# Side-chain requirements of a minibinder for a Megasphaera zinc finger protein

The target is a zinc finger domain-containing protein from Megasphaera, possibly a single domain of it: GEAFTAAYLRQCLAGKKRMIKALLLDQHVVAGLGNIYVDEALFVAHIRPDRQAATISRTEVGKLHAAIGRVLAQGLAHGGTTIRDFVDSNGREGTNQSFLQVYGREGMPCPHCGTRLVYTKVSGRGTRYCPHCQRKRRRTQHV

The starting design is a 64-residue, three-helix minibinder: PRSPREEIRRLIDEARRSGGYPLLAYLAQVVHSRARRNRGITPEEYLAIFREAIREYRRRRRRR

A model of the two together, with the target as the first chain:
């Protein structure tokens, strides 16, 4: 539709066997959401990029929808990654990527929990995520 | 008067207030691509791209 709502996103994911990252990169779902911003949004939402779309809960969809809006706004505010004079503060020339939390930071500590960020490929695309914050769905044992 | 960075922030905030992010998503697709073609773009030039994209979006919306 014309608007990217949480309800629309939920409809796009329902019943889909594709991995969430691959589906989000599909231009039929969210125009303008490329490889960098998909990784960033999934990190903010705490969703592992190789989860099947059908397994993403209603609560997780809401978090992902909010995360997408947040990372798009941050990217626009930083003027893309090529503007040397346009940074998140008036003195940090050449650090456009400093607002990125996982992209390009494989091997570095997760900004949320300190766990080493990992690099992998999801549907042939270079992918960075935190394995602690972005876990595969776990079945809870009886406790 | 606001600096170009402050004005860009204001426009982003306005775009984000739209439920479902239709303008924000359009801007991310168009503005980011155009800005990348112009290495060393100044904040004033970026703002101009931003404003042009908003005008384009509004024209598309009015076609109904």
């Amino acid at each position: 539709g014309e608007a990217f709502t949480a309800a629309y996103l939920r409809q796009c994911l329902a019943g889909k066997k594709r991995m969430i990252k691959a589906l989000l990169l599909d231009q039929h779902v969210v125009a303008g959401l490329g490889n960098i911003y998909v990784d960033e949004a999934l990190f903010v939402a705490h969703i592992r990029p190789d989860r099947q779309a059908a397994t993403i809960s209603r609560t997780e969809v809401g978090k992902l929808h909010a995360a997408i809006g947040r990372v798009l706004a941050q990217g626009l505010a930083h003027g893309g990654t090529t503007i040397r004079d346009f940074v998140d503060s008036n003195g940090r020339e050449g650090t456009n990527q400093s607002f990125l939390q996982v992209y390009g930071r494989e091997g570095m500590p997760c900004p949320h929990c300190g766990t080493r960020l990992v690099y992998t490929k999801v549907s042939g695309r270079g992918t960075r995520y935190c394995p602690h914050c972005q876990r595969k769905r776990r079945r809870t044992q009886h406790v | 008067p606001r600096s170009p960075r402050e004005e860009i922030r204001r426009l982003i905030d306005e775009a984000r207030r739209s439920g479902g992010y239709p303008l924000l998503a359009y801007l991310a697709q168009v503005v980011h691509s155009r800005a990348r073609r112009n290495r060393g773009i100044t904040p004033e030039e970026y703002l101009a791209i931003f404003r042009e994209a908003i005008r384009e979006y509004r024209r598309r919306r009015r076609r109904r």

The site centres on a target helix bearing His65, Gly69, Leu72, Ala73 and Leu76, a largely nonpolar surface flanked by the loop residues Phe4, Gly32 and Ile83. All structures and outcomes described here are computed for this interface, not measured. Mutations are always in the binder, and each mutant is compared with its parent, the best design so far.

## 1. Positions 20, 22 and 28

The first mutant changes Gly20 to Glu, Pro22 to His and Ala28 to Leu. Loop residue Gly20 shares a backbone hydrogen bond with target Phe4; on helix 2, Pro22 grazes target Glu2 and Ala3, and Ala28 scarcely reaches Leu72 and Leu76.

The modelled interface improves greatly, and this mutant becomes the parent. Leu28 lies against target Tyr37, Gly75 and Leu76, and His22 against Val30. The binder shifts, its Gly19 taking over the Phe4 bond and its Tyr21 bonding to the target's His65 backbone. Fuller packing plausibly outweighs placing Glu20 near the like-charged target Glu2, though no mutation is isolated.

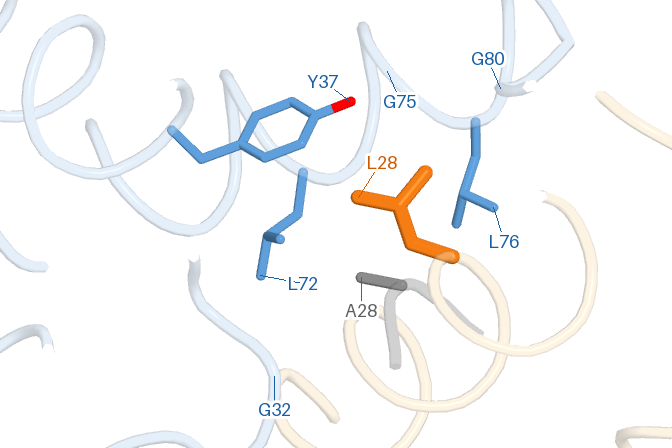
Ala28 to Leu near target Tyr37, Gly75 and Leu76, with the old side chain gray, the new one orange and target residues blue. Throughout, dashed lines are the polar contacts of just the one model drawn; the text goes by what most predictions agree on, which may be fewer bonds.

## 2. Positions 46 and 50

Tyr46 to Phe and Phe50 to Ala alter helix 3. Tyr46 hydrogen-bonds to the backbone of target Leu76 and touches Gly79, while Phe50 rests on Leu76.

Computed binding is essentially unchanged, so the parent stays. In a shifted pose, Phe46 meets target Leu76 and Gly80, and binder Val31 gains contact with Leu76 as positions 24 and 50 lose it. Repacking may offset the missing hydrogen bond.

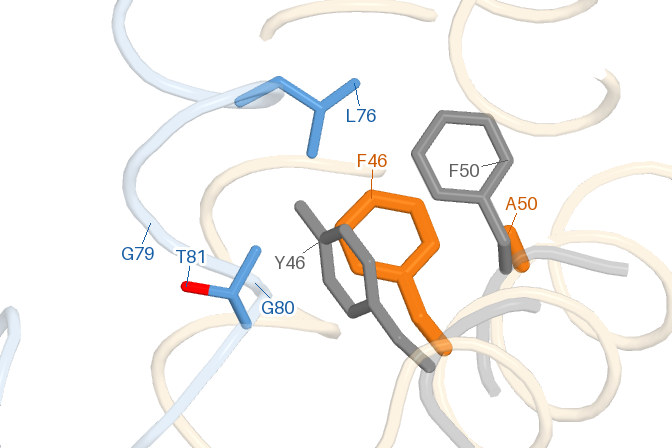
Tyr46 to Phe and Phe50 to Ala near target Leu76 and Gly80.

## 3. Positions 18, 27 and 50

This mutant combines Ser18 to Leu, Leu27 to Ile and Phe50 to Val. Ser18, on helix 1, brushes target Ala3; the others contact Leu76.

The calculation has no clear preference, and the parent is retained. Ile27 preserves its contact, Leu18 remains peripheral, Val50 disengages, and binder Ile12 loses target Ala77. The ring at position 50 again appears dispensable.

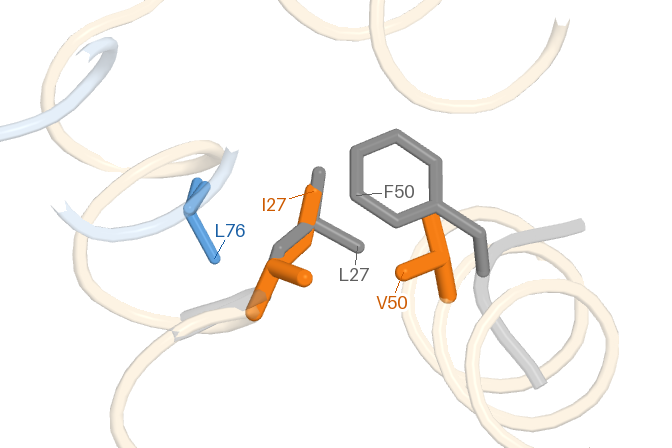
Leu27 to Ile and Phe50 to Val beside target Leu76.

## 4. Positions 29, 32 and 50

Gln29 to Asn and His32 to Glu, on helix 2, accompany Phe50 to Met. The original residues touch target Gly32, Tyr37 (lightly) and Leu76, respectively.

The combination is predicted to stabilize the complex and is carried forward. Asn29 hydrogen-bonds to the backbone of target Gly32, and binder Glu32 to target Tyr37, whose hydroxyl suits a carboxylate. Since Met50 makes no persistent contact, these bonds are the likeliest explanation.

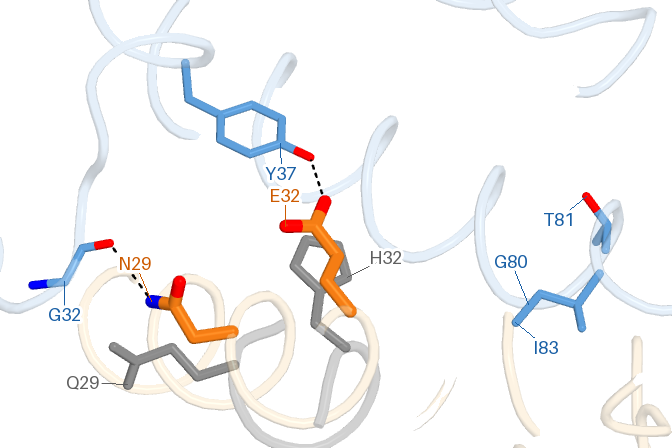
His32 to Glu and Gln29 to Asn near target Gly32 and Tyr37.

## 5. Positions 19, 21 and 25

The mutations are Gly19 to Tyr, Tyr21 to Ser and Ala25 to Ile. Gly19 bonds to target Phe4, Tyr21 covers Phe4, His65, Ile68 and Gly69, and Ala25 sits against Gly32 and Leu72.

Computed binding drops sharply, with no reliable binding geometry. Serine probably leaves the ring's space empty, while isoleucine may crowd a close approach and Tyr19 may restrict the loop.

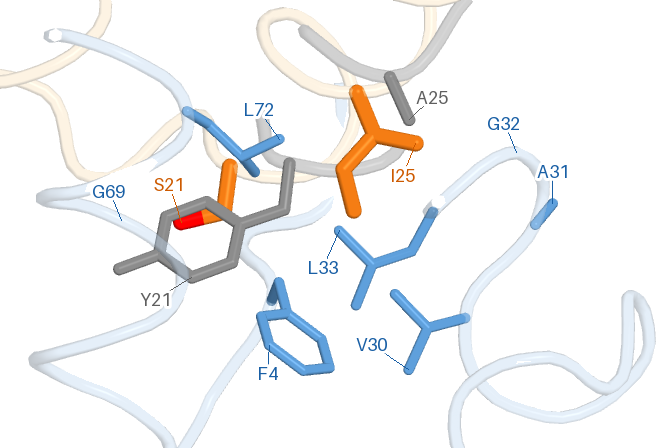
Tyr21 to Ser and Ala25 to Ile near target Phe4, Gly32 and Leu72.

## 6. Positions 12, 25 and 28

Ile12 to Met joins Ala25 to Trp and Leu28 to Tyr. From helix 1, Ile12 covers target Ala73, Leu76 and Ala77; Ala25 faces target Leu72, and Leu28 faces Tyr37.

The calculation strongly disfavors this mutant and cannot place it with confidence. Two added aromatic rings may simply not fit beneath helix 2.

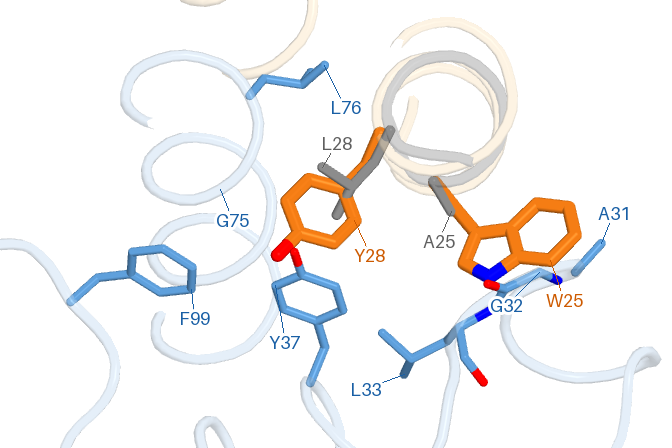
Ala25 to Trp and Leu28 to Tyr, overlaid on the parent's pose, near target Gly32, Tyr37 and Leu76.

## 7. Positions 9, 25 and 27

Here Arg9 to Pro comes with Ala25 to Val and Leu27 to Asn. Arg9 has no regular partner, whereas Ala25 contacts target Gly32 and Leu72, and Leu27 contacts Leu76.

The modelled interface deteriorates severely, leaving the pose uncertain. Proline could disrupt helix 1, valine could crowd the target, and asparagine is a poor partner for leucine.

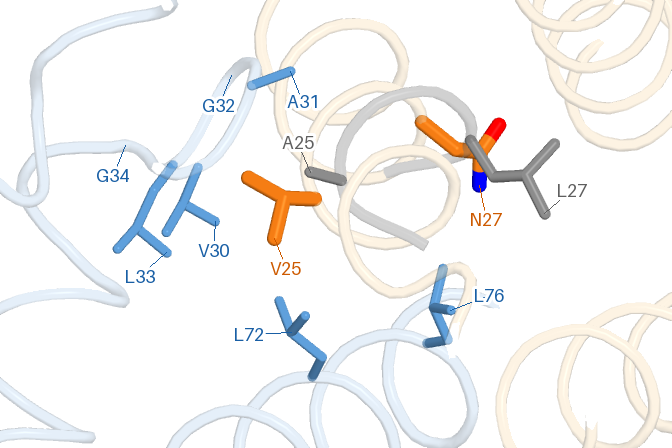
Ala25 to Val and Leu27 to Asn near target Gly32, Leu72 and Leu76.

## 8. Positions 27, 28 and 41

This mutant carries Leu27 to Glu, Leu28 to Met and Ile41 to Asp. Both leucines touch target Leu76, and Ile41 reaches from a loop to target Ile83.

Marked destabilization is predicted, and no dependable pose emerges. The cost of desolvating two carboxylates against nonpolar residues is a likely cause, although methionine may contribute.

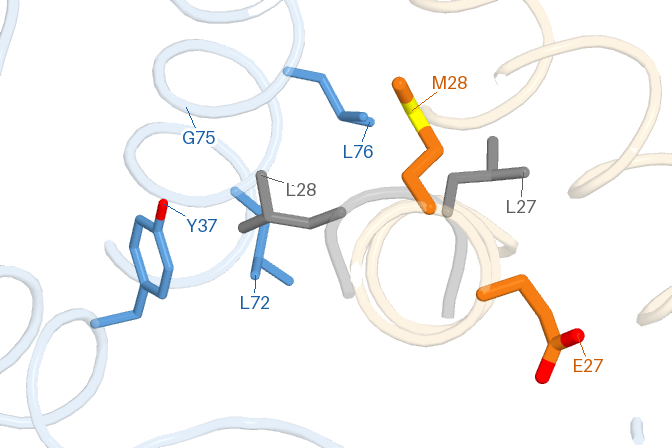
Leu28 to Met and Leu27 to Glu, overlaid on the parent's pose, near target Tyr37 and Leu76.

## 9. Positions 9, 24 and 41

Arg9 to Lys, Leu24 to Ala and Ile41 to Val are introduced together. Arg9 lacks a steady contact, Leu24 spans target Leu72 and Leu76, and Ile41 meets Ile83.

Computed binding falls steeply, and the binder's placement is unresolved. As the other mutations are conservative, lost hydrophobic bulk at position 24 is the leading suspect.

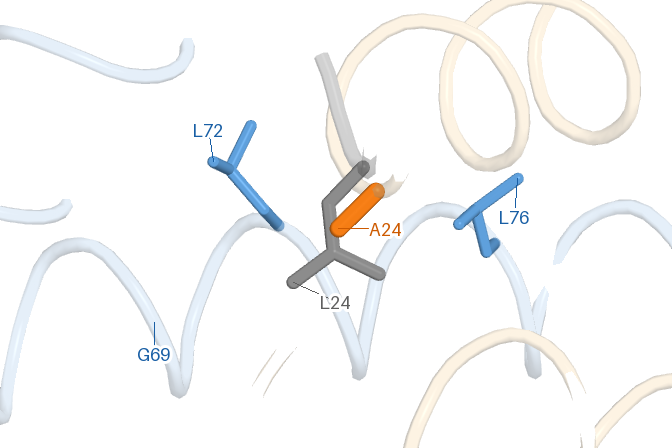
Leu24 to Ala, overlaid on the parent's pose, near target Leu72 and Leu76.

## 10. Positions 9, 16 and 28

Arg9 to Glu, away from the contacts, accompanies Arg16 to Gln and Leu28 to Gln. Arg16 lies along target Gly69 and Arg70, and Leu28 among Tyr37, Gly75 and Leu76.

The mutant is disfavored by the calculation. Gln28 hydrogen-bonds to target Tyr37 and the Leu76 backbone, but binder Glu32 loses its Tyr37 bond. Gln16 keeps only target Gly69, and binder Arg61 forms a salt bridge with target Glu2. New polar contacts apparently fail to repay the loss of a buried leucine.

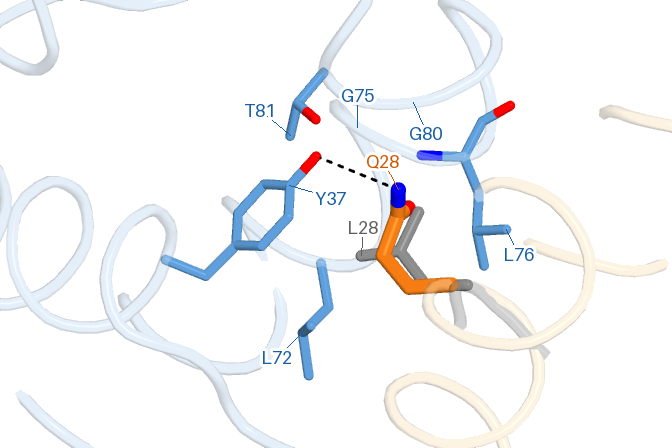
Leu28 to Gln between target Tyr37 and Leu76.

## 11. Positions 16, 25 and 28

Arg16 to Ala changes a neighbour of target Gly69 and Arg70, while Ala25 to Leu and Leu28 to Trp change residues facing Leu72 and Tyr37.

The predicted complex is greatly destabilized and has no trustworthy geometry. As in mutant 6, enlarging both helix 2 residues probably holds the surfaces apart.

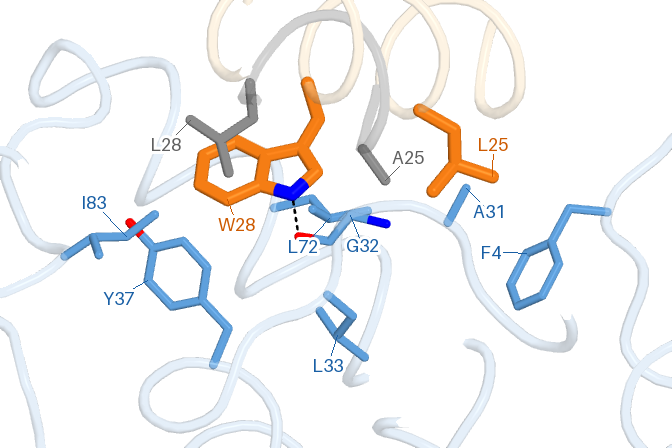
Leu28 to Trp and Ala25 to Leu near target Gly32, Tyr37 and Leu72.

## 12. Positions 12, 21 and 28

Ile12 to Phe and Leu28 to Met replace two partners of target Leu76, and Tyr21 to Glu replaces the ring beside target Phe4 and Ile68.

Computed binding goes far down, without a credible pose. A charge in tyrosine's largely nonpolar niche may be responsible, but neither Phe12 nor Met28 can be excluded.

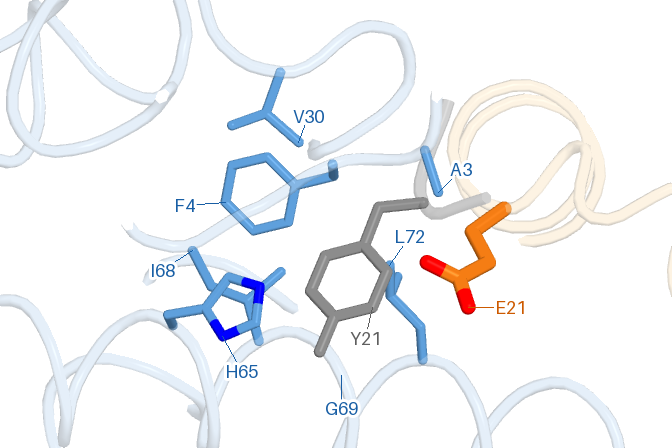
Tyr21 to Glu near target Phe4, His65 and Ile68.

## 13. Positions 24, 28 and 31

Leu24 to Tyr, Leu28 to Ala and Val31 to Ala run along one face of helix 2. All three original residues touch target Leu76, Val31 only marginally.

The calculation heavily disfavors the set and finds no convincing arrangement. Position 24 is plausibly overfilled and position 28 left hollow.

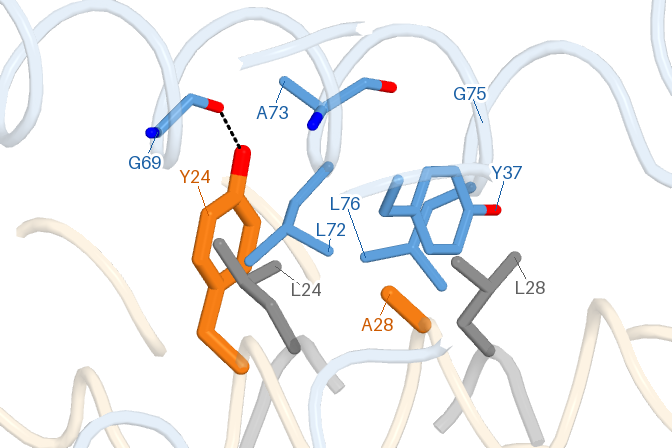
Leu28 to Ala and Leu24 to Tyr near target Tyr37, Leu72 and Leu76.

## 14. Positions 12, 27 and 40

The mutations are Ile12 to Leu, Leu27 to Ile and Gly40 to Asp. Ile12 contacts target Ala73, Leu76 and Ala77, Leu27 contacts Leu76, and Gly40 skims Ile83 and Arg84.

The modelled interface deteriorates greatly. Leu12 loses target Ala73, Ile27 keeps Leu76, and Asp40 leans on Arg84. These modest differences do not explain so large an effect; replacing glycine might strain the binder's loop.

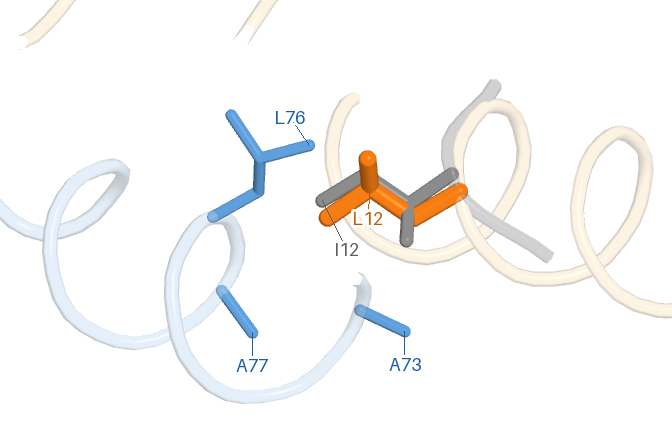
Ile12 to Leu beside target Ala73, Leu76 and Ala77.

## 15. Positions 16, 21 and 29

Arg16 to Tyr is combined with Tyr21 to Gln and Asn29 to Ser. Arg16 touches target Gly69 and Arg70, while Tyr21 and Asn29 bond to the target backbone at His65 and Gly32.

A large loss of binding is predicted. Both bonds disappear, as does one from binder His22 to target Ala31. Tyr16 contacts target Gly69 and Ala73, but this seemingly cannot compensate for the shorter reach of Gln21 and Ser29.

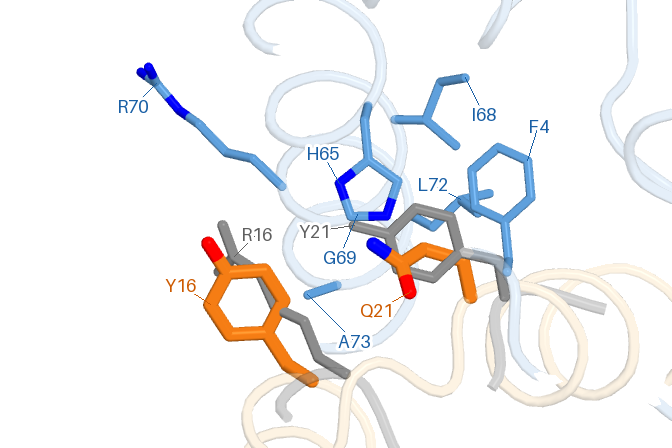
Tyr21 to Gln and Arg16 to Tyr near target His65, Gly69 and Ala73.

## 16. Positions 24, 43 and 63

This mutant changes Leu24 to Asn, Pro43 to Asp and Arg63 to Gln. Only Leu24 consistently engages the target, at Leu72 and Leu76.

The calculation strongly disfavors it, and its pose is indeterminate. Together with mutant 9, this suggests that position 24 needs nonpolar character as well as size.

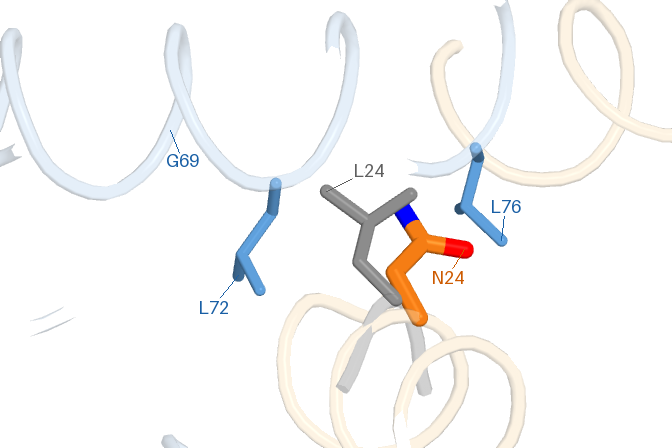
Leu24 to Asn near target Leu72 and Leu76.

## 17. Positions 21 and 35

Tyr21 to Phe is paired with Ala35 to Lys on helix 2. Tyr21 both contacts and hydrogen-bonds to target His65, and Ala35 touches Ile83.

Computed binding holds about level, and mutant 4 remains the parent. Phe21 retains the ring's packing without the bond, and Lys35 disengages. As the pose shifts, binder Glu32 bonds to target Thr81 and binder Ile41 meets target Phe86. The ring thus seems more important than its hydroxyl, although the new contacts may mask a cost.

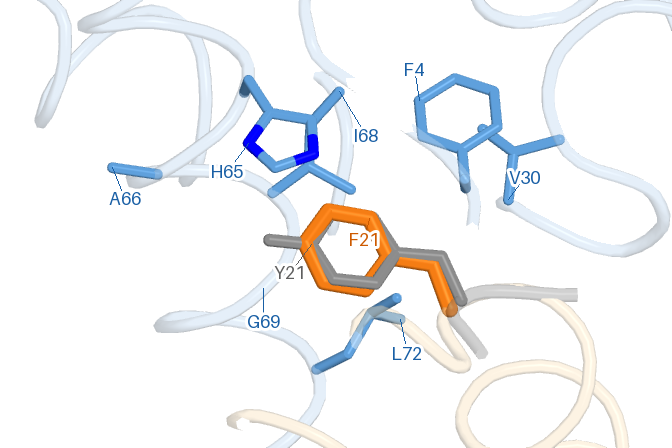
Tyr21 to Phe near target Phe4, His65 and Ile68.

## 18. Positions 16 and 46

Arg16 to Leu accompanies Tyr46 to Gln. Arg16 adjoins target Gly69 and Arg70; Tyr46 covers target Gly79 and Gly80 and bonds to the Leu76 backbone.

The modelled interface improves, making this the new parent. Gln46 hydrogen-bonds to the backbones of both target Leu76 and Gly80, and Leu16 retains Gly69. Binder Arg61 gains target Glu2, while Ala25 loses target Gly32. The amide's added bond, relief of repulsion from target Arg70, or both could account for the gain.

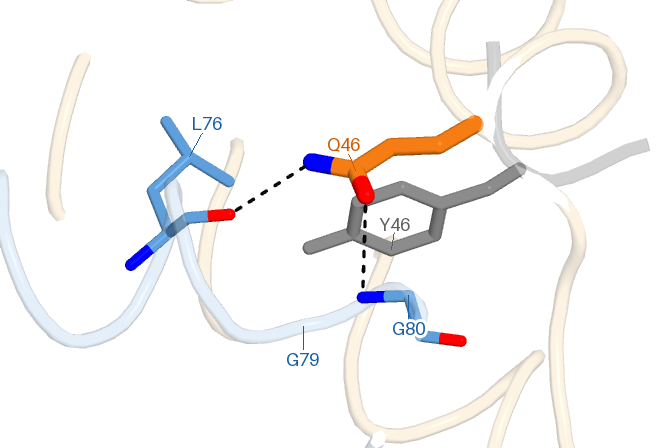
Tyr46 to Gln near target Leu76, Gly79 and Gly80.

## 19. Positions 21 and 46

Tyr21 to Thr comes with the reversion Gln46 to Tyr. Tyr21 lies among target Phe4, His65, Ile68 and Gly69, and Gln46 bridges Leu76 and Gly80.

The pair is predicted to destabilize the complex severely and is not kept. Thr21 reaches only target Phe4. Tyr46 touches target Gly79 and Ile83 but lacks the Gly80 bond, and binder Arg61 leaves target Glu2. Because earlier parents accommodate Tyr46, the missing ring at position 21 probably dominates.

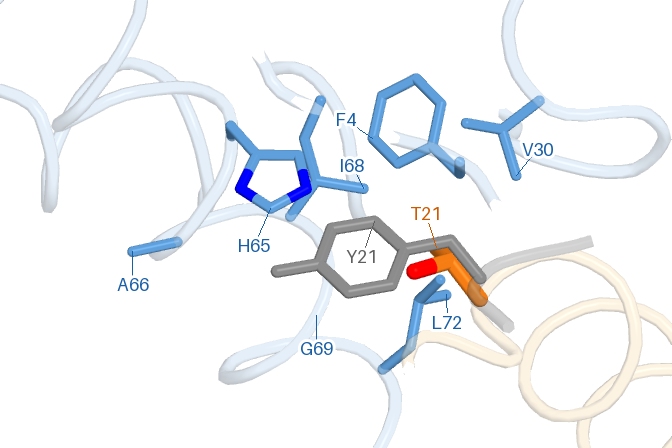
Tyr21 to Thr near target Phe4, His65 and Gly69.

## The resulting design and the target's preferences

Mutant 18, which inherits the mutations of mutants 1 and 4, is the best design overall, with computed binding far above that of the start: PRSPREEIRRLIDEALRSGEYHLLAYLLNVVESRARRNRGITPEEQLAIMREAIREYRRRRRRR

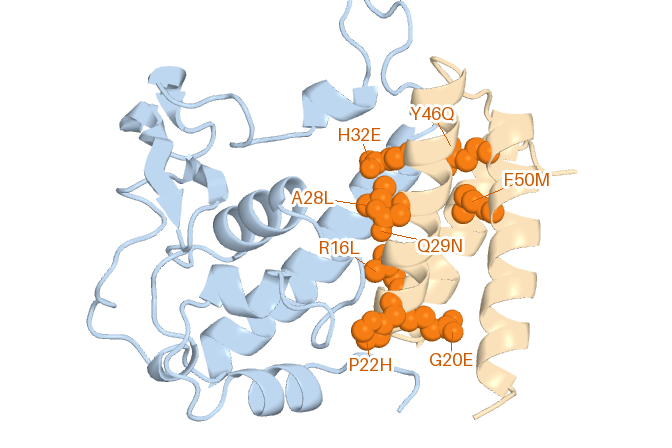
The final complex, with the target pale blue, the binder pale orange and side chains that differ from the start as orange spheres.

The predictions favor an aliphatic core around target Leu72 and Leu76, formed by binder Ile12, Leu24, Leu27 and Leu28, with a small alanine at position 25. Beside it, they favor an aromatic ring at binder position 21 against target Phe4, His65, Ile68 and Gly69. Hydrogen bonds line the rim: binder Gly19, His22, Asn29 and Gln46 engage the target backbone, and Glu32 engages target Tyr37. Binder position 50 is permissive, and position 16 need not be charged.

Mutants that enlarge position 25, remove the ring at 21, put polar residues at 24, 27 or 28, or place alanine or aromatics at 24 or 28 are consistently disfavored. Since the mutations come in groups, these preferences are inferred from recurring patterns. Together they point to a closely fitted nonpolar centre, with polar side chains kept to its edges.